Interviewer: The target is a eukaryotic prephenate/arogenate dehydrogenase domain-containing protein: MKIGIVGFGNFAQFLAKAFIRQGHTLCATSRSDYSLHCSELGIHFFRDVTALFDADNDVVLISTSILSLSEVLRSLPLDRLKRPVLFVDVLSVKEYPRQALLEVLPEESDILCTHPMFGPQGAKDGWRGHNFMYEKVRIRNEGTCSNFLQIFASEGCTMLEMSCEEHDKLAAKTQFITHTVGRTLGELEITSTPIDTKSFQTLLQTKETMMRNSFDLFYGLFIHNRFARQELENLENALRKVKETLIQKANEEKEKTQC

The starting minibinder is: QEELTEEEKEDEAMLEALEDLVDYLVETHNELIEAADENEGKDDKLNAALEEALEEAGEVLMEAFAARREQKAAMAARRA

Predicted complex (target, then binder):
């Protein structure tokens, strides 16, 4: 297939290696200059998004940050499309891009919302067994959609069809909580000590892994997932209850000693 | 199916080391691109520092790409 990629950061580059290995023809555009990376990969890089839309792609893959999605979508020269195409996103939140794509894209365009739930670190040895979530938001050309999904299925991904709403409910309780805990450990300024347990080493690794992600990603996971704020409050309340239980137990012990 | 010669083992080890270096430099270059994009139109001193770092990282990355291409070409020539 011919795949045009809008946004060519680290994650798009990671996916592109597999797309090229499978024999797909790629072009890319991004606000930032990724021409060095594209030249090395054999990808046509367009400084102007207009050229990408003139290139007559089968699929347009939206791989921008969560926070830049709205601005990027407004900049797309949709009137240049010569035929209906399949638009796909790969953002870590799902309801937001689902709604944004439906609002902006021509009615004749197909929409597939996805979340490849793996990255360069977690999938060093390939994609086998990693989760790939998708929702067929609007699909008229089943052939193009099937061919795109097959990219991930043929690599051995676990293909998970679910609604964007269900994804965001689950992600708020899982991925968002992991980011929140890692950043909280960063606020505690935890560091290695001579008496580290294996359990503490796991917390240090979680802190380091989550803190390598930008704050903008963390903020996007919070502000563009409508379930995230409640889960943040739930985590805070759970910690408060753990603390209150300890204090109450300590007060009971102190009363026994004073008797 | 044939066992690798000592020269072939050294070639593959060198290529693996170059691939690891390229991966690291690509990641670093991407981080600088993102940092420069986030700070655009904000702190002029930081922008100047980020642009300089980005230029230097790009030069080192281009050298690493060239070294990897040369290693692959040398390996292909030895096996021809």
């Amino acid at each position: 297939m011919k795949i045009g990629i809008v946004g060519f950061g680290n994650f798009a580059q990671f996916l592109a290696k597999a797309f090229i290995r499978q024999g797909h023809t790629l072009c890319a555009t991004s606000r930032s200059d990724y021409s060095l990376h594209c030249s090395e990969l054999g990808i046509h890089f367009f400084r102007d998004v207009t050229a990408l839309f003139d290139a007559d792609n089968d699929v347009v893959l939206i791989s921008t940050s969560i926070l830049s999605l709205s601005e990027v979508l407004r900049s797309l020269p949709l009137d240049r499309l010569k035929r209906p195409v399949l638009f796909v996103d790969v953002l870590s939140v799902k309801e937001y891009p689902r709604q944004a794509l439906l609002e902006v894209l021509p009615e004749e365009s197909d929409i597939l919302c996805t979340h490849p739930m793996f990255g360069p670190q977690g999938a060093k040895d390939g994609w086998r067994g990693h989760n790939f979530m998708y929702e067929k938001v609007r699909i008229r050309n089943e052939g193009t959609c099937s061919n795109f999904l097959q990219i991930f299925a043929s690599e051995g991904c676990t293909m998970l069809e679910m609604s964007c709403e269900e994804h965001d409910k689950l992600a708020a309780k899982t991925q968002f909580i992991t980011h929140t805990v890692g950043r909280t450990l960063g606020e505690l300024e935890i560091t290695s000590t001579p008496i580290d347990t294996k359990s503490f080493q796991t917390l240090l690794q979680t802190k380091e892994t989550m803190m390598r992600n930008s704050f903008d990603l963390f903020y996007g996971l919070f502000i563009h997932n409508r379930f995230a704020r409640q889960e943040l409050e739930n985590l805070e309340n759970a910690l408060r209850k753990v603390k209150e239980t300890l204090i109450q137990k300590a007060n009971e012990e102190k009363e026994k000693t004073q008797c | 199916q044939e066992e690798l010669t000592e020269e072939e083992k050294e070639d593959e080890a060198m290529l693996e080391a170059l691939e690891d270096l390229v991966d690291y430099l690509v990641e670093t270059h991407n981080e600088l691109i993102e940092a420069a994009d986030e700070n655009e139109g904000k702190d002029d001193k930081l922008n100047a520092a980020l642009e300089e770092a980005l230029e230097e990282a790009g030069e080192v990355l281009m050298e690493a790409f060239a070294a990897r291409r040369e290693q692959k070409a040398a390996m292909a020539a030895r096996r021809a």

All structures and shifts in binding discussed here are computed, not measured.

Does E27→A + E38→K reduce the binder's predicted affinity for the target?

Designer: No, it leaves it about the same, so the starting design remains our template. Binder K38 turns a like-charge encounter with target D216 into a salt bridge, while A27 gives up only marginal contact. Binder D37 gains a hydrogen bond to target S32, but binder D23 loses its bridge to target K17, so the effects may cancel.

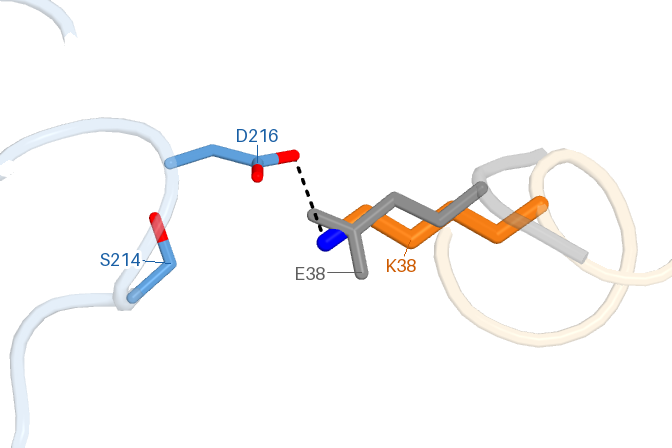
E38→K is shown near target S214 and D216, with the old side chain gray, the new one orange and target residues blue. In every panel, a dashed line is a polar contact in that particular model; some don't hold up in repeat predictions, and the text doesn't count them.

Interviewer: Would N30→D + I33→L make binding worse or better?

Designer: Far worse, as predicted, with no reliable bound arrangement. In the template, binder N30 hydrogen-bonds to target N10 and Q13, and binder I33 rests against target Y34. Aspartate adds charge and removes a hydrogen-bond donor, while leucine branches differently; either could spoil the fit.

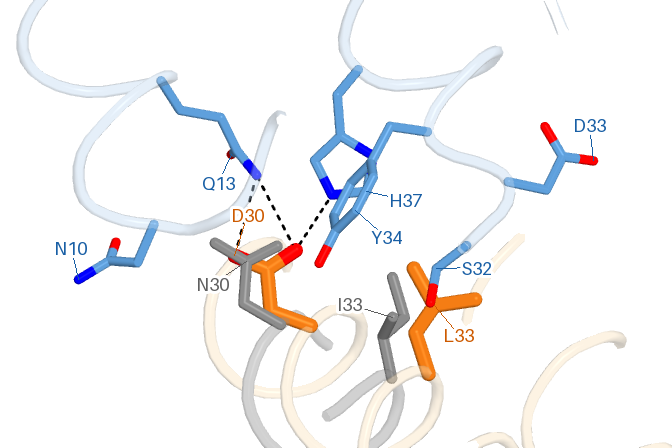
N30→D + I33→L is shown with target N10, Q13 and Y34.

Interviewer: Can you tell me whether M62→K + F65→W damages the interface?

Designer: It is predicted to benefit binding, and this candidate becomes the template. Binder K62 still lies against target L36. The larger ring of binder W65 keeps phenylalanine's contact with target E40 and also reaches L36, plausibly burying more hydrophobic surface. Binder E34 gains a hydrogen bond to target Y34, and binder E38 no longer sits near target D216. Neither change can take sole credit.

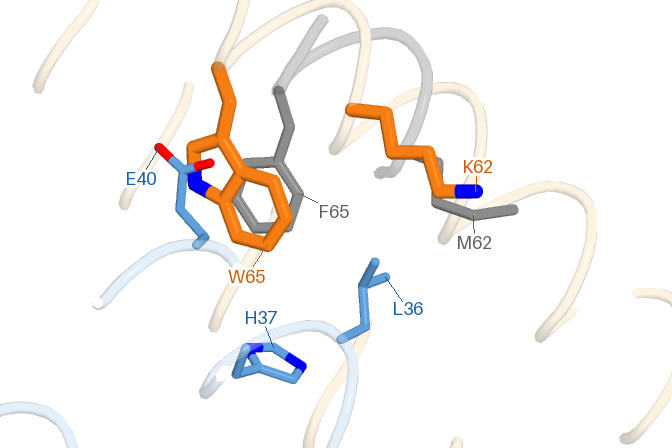
M62→K + F65→W is shown with target L36, H37 and E40.

Interviewer: Is the V26→S + H29→Y candidate a stronger binder than the template?

Designer: Yes, stronger in the prediction, so both changes carry forward. On the binder's first helix, V26 only grazes the target, whereas the hydroxyl of S26 hydrogen-bonds to target H37. Binder Y29 gives up histidine's hydrogen bond to H37 but covers both it and target L36. Together these may outweigh binder N30 also losing a bond to H37.

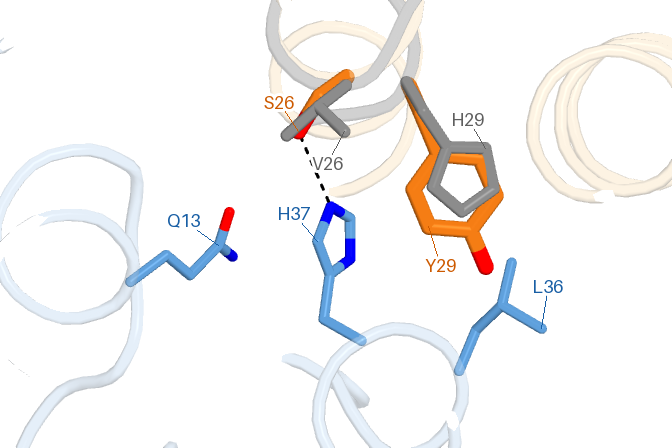
V26→S + H29→Y is shown with target Q13, L36 and H37.

Interviewer: Does Y29→D + D37→N bind less or more avidly than the template?

Designer: Less avidly, by prediction. Binder D29 hydrogen-bonds to target H37 but lacks the ring's packing, and binder S26 loses its bond to H37. Binder N37 still touches target S32, without aspartate's hydrogen bond. New bonds elsewhere apparently don't compensate.

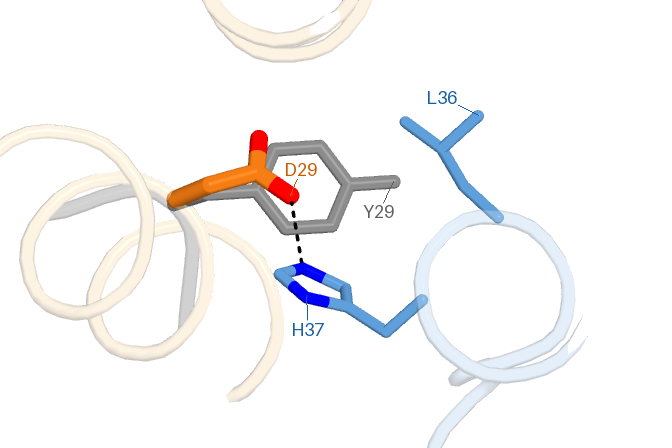
Y29→D is shown with target L36 and H37.

Interviewer: Does S26→F + E34→D reduce affinity?

Designer: Yes, predicted affinity falls sharply, and no dependable complex emerges. Phenylalanine cannot make serine's hydrogen bond to target H37 and may crowd it. Aspartate may be too short to reach target Y34 as glutamate does.

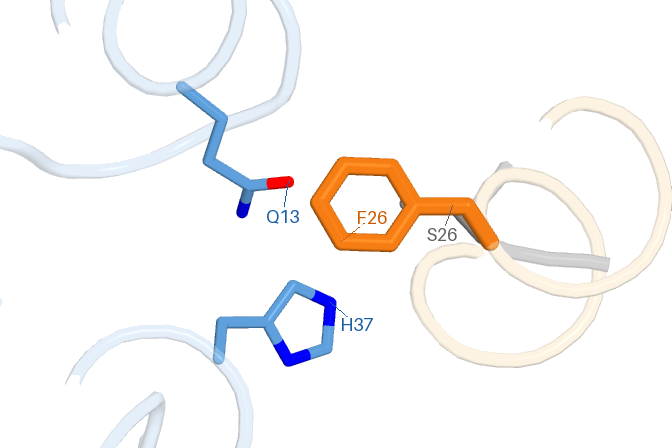
S26→F is shown with target Q13 and H37.

Interviewer: Hypothetically, would E27→D + L61→I make this binder worse or better?

Designer: Worse, according to the prediction. Before and after, binder position 27 only brushes target N10, and position 61 skims target L36 and H37. The contacts don't explain the decline.

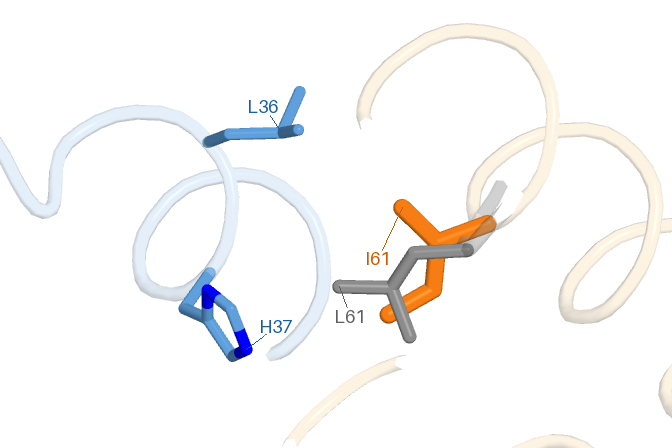
L61→I is shown with target L36 and H37.

Interviewer: Does Y29→L + N30→D damage the interface?

Designer: Yes, binding is expected to suffer badly, and the binder's placement becomes uncertain. The changes remove the ring lying on target L36 and H37 and the amide bonded to target N10 and Q13. N30→D again accompanies a large loss, which makes it suspect, though it isn't tested alone.

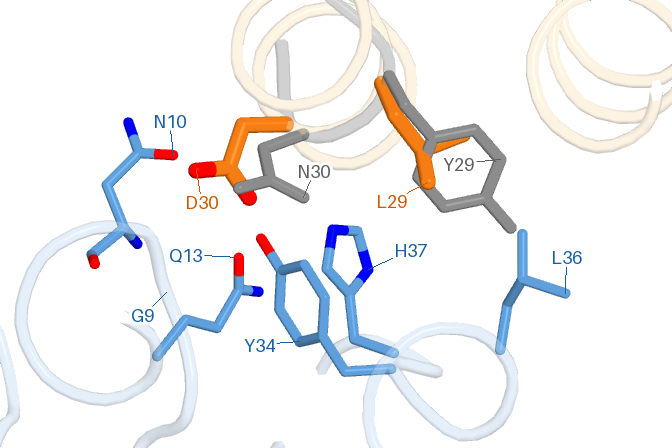
Y29→L + N30→D is laid onto the earlier design's pose beside target N10, Q13, L36 and H37.

Interviewer: Is S26→T + E34→H a stronger binder than the template?

Designer: No, it is modelled as much weaker. Binder T26 keeps a hydroxyl yet loses the hydrogen bond to target H37, perhaps because its extra methyl group turns it away. Binder H34 loses glutamate's bond to target Y34 and finds no lasting partner.

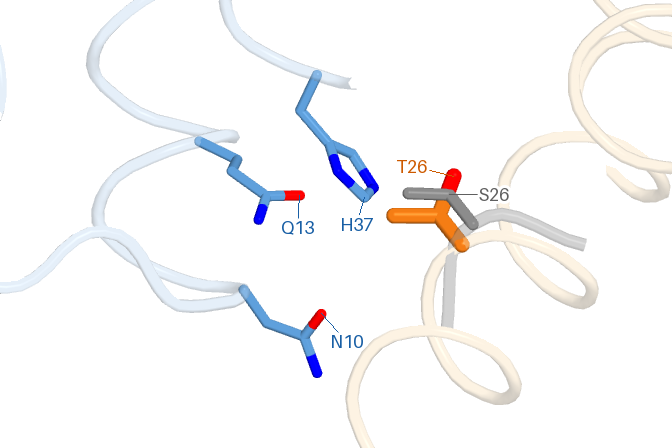
S26→T is shown with target N10, Q13 and H37.

Interviewer: Does S26→Y + G58→M bind less or more avidly?

Designer: Far less avidly in the prediction, without a trustworthy pose. The template's S26 bonds to target H37, and its G58 sits at the edge of target L36. Large side chains replacing these small residues may hold the helices off the target.

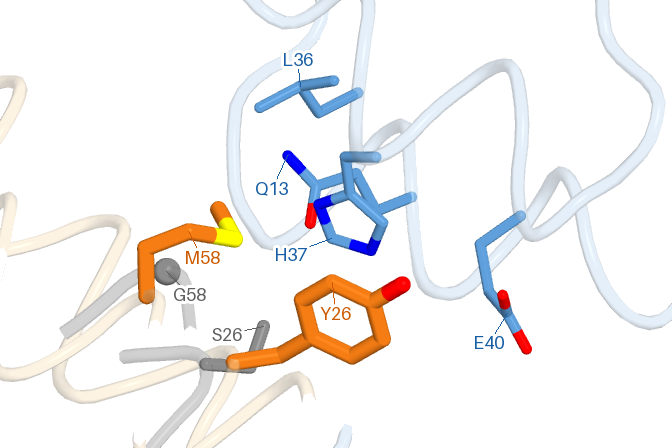
S26→Y + G58→M is shown with target Q13, L36, H37 and E40.

Interviewer: Does Y29→T + R69→H lower affinity?

Designer: Yes, it lowers computed affinity. Binder T29 still meets target H37 but no longer reaches L36. Binder H69, shorter than arginine and mostly uncharged, loses the salt bridge to target E40. Either loss could contribute.

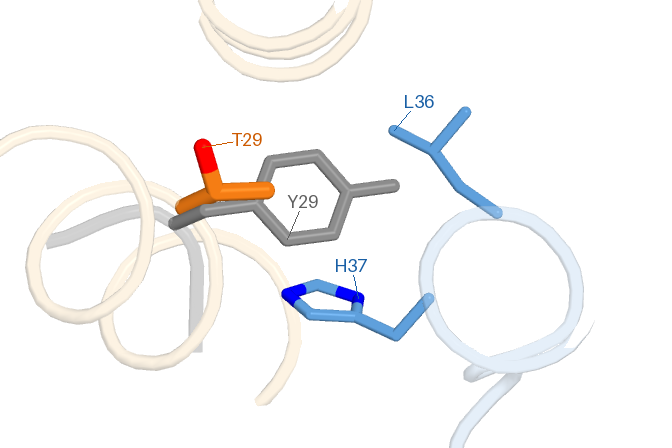
Y29→T is shown with target L36 and H37.

Interviewer: Would Y29→G + G58→S make binding worse or better?

Designer: Much worse, the prediction says. Glycine has no side chain to replace tyrosine's cover over target L36 and H37, and binder S58, like G58, hardly reaches L36. Binder L61 now leans on H37, seemingly a poor substitute.

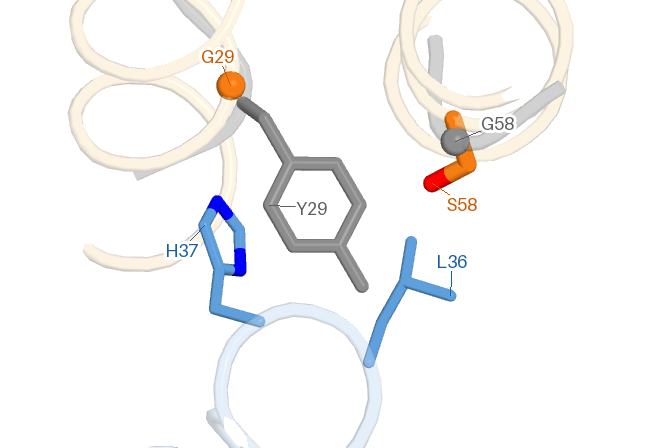
Y29→G + G58→S is shown with target L36 and H37.

Interviewer: Would you say Y29→V + K62→S damages the interface?

Designer: Yes, predicted binding suffers heavily, leaving no convincing pose. In the template, both positions press against target L36, so shortening them together probably uncovers that hydrophobic spot.

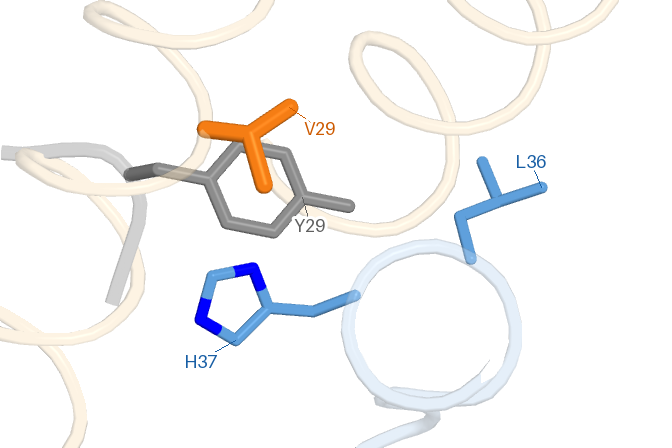
Y29→V is shown with target L36 and H37.

Interviewer: Is N30→S + G58→F stronger than the template?

Designer: No, it is predicted to be far weaker, and the binder cannot be placed reliably. Serine may be too short to span target N10 and Q13 as asparagine does, and phenylalanine may collide with the target near L36.

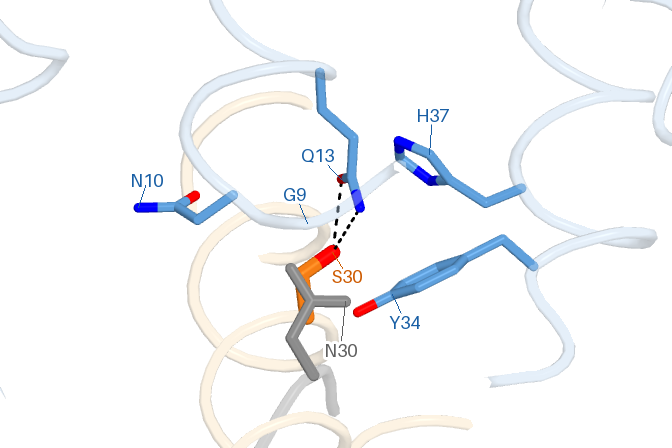
N30→S is shown with target N10, Q13, Y34 and H37.

Interviewer: Does T28→Q + I33→V bind less or more avidly than the template?

Designer: More avidly, as computed, so both changes are kept. Binder position 28 makes no steady contact either way, and V33 sits against target S32 and Y34 as isoleucine does. Binder N30 regains its hydrogen bond to target H37, and target S32 now bonds to binder E34 instead of D37. The smaller valine may let its neighbors settle, though its effect can't be separated from glutamine's.

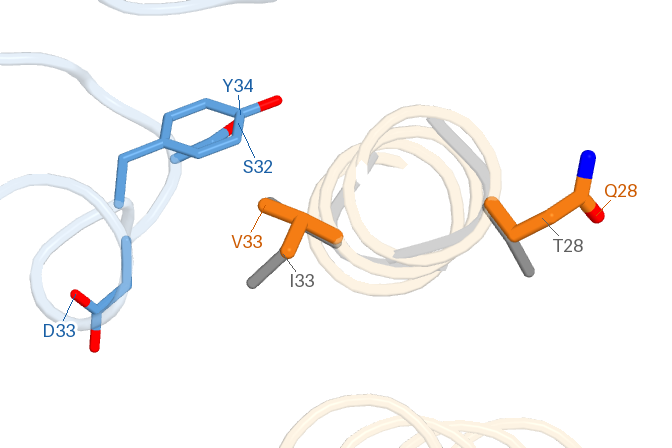
T28→Q + I33→V is shown with target S32, D33 and Y34.

Interviewer: Which design comes out best overall?

Designer: That candidate, which is predicted to bind far better than the start, with a confidently modelled interface. It carries V26→S + T28→Q + H29→Y + I33→V + M62→K + F65→W, and its sequence is: QEELTEEEKEDEAMLEALEDLVDYLSEQYNELVEAADENEGKDDKLNAALEEALEEAGEVLKEAWAARREQKAAMAARRA

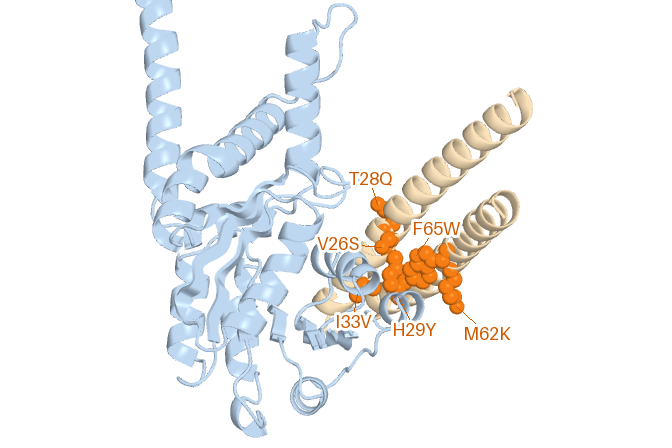
The final complex shows the target in pale blue and the binder in pale orange, with side chains that differ from the start as orange spheres.

Interviewer: What does this target want from a binder?

Designer: The predictions favor broad cover over target L36 and H37, supplied by aromatic rings at binder positions 29 and 65 and a long side chain at 62. Beside that patch, they favor precisely sized polar groups: serine at binder 26 for target H37, asparagine at 30 for target N10, Q13 and H37, and glutamate at 34 for target S32 and Y34. A compact hydrophobic residue suits binder 33, while binder D37 and R69 offer opposite charges to target R31 and E40.

They disfavor bulk at binder 26 or 58, smaller nonaromatic residues at 29, and replacing binder N30, E34 or R69. Because the changes come in pairs, each single-position preference remains an inference.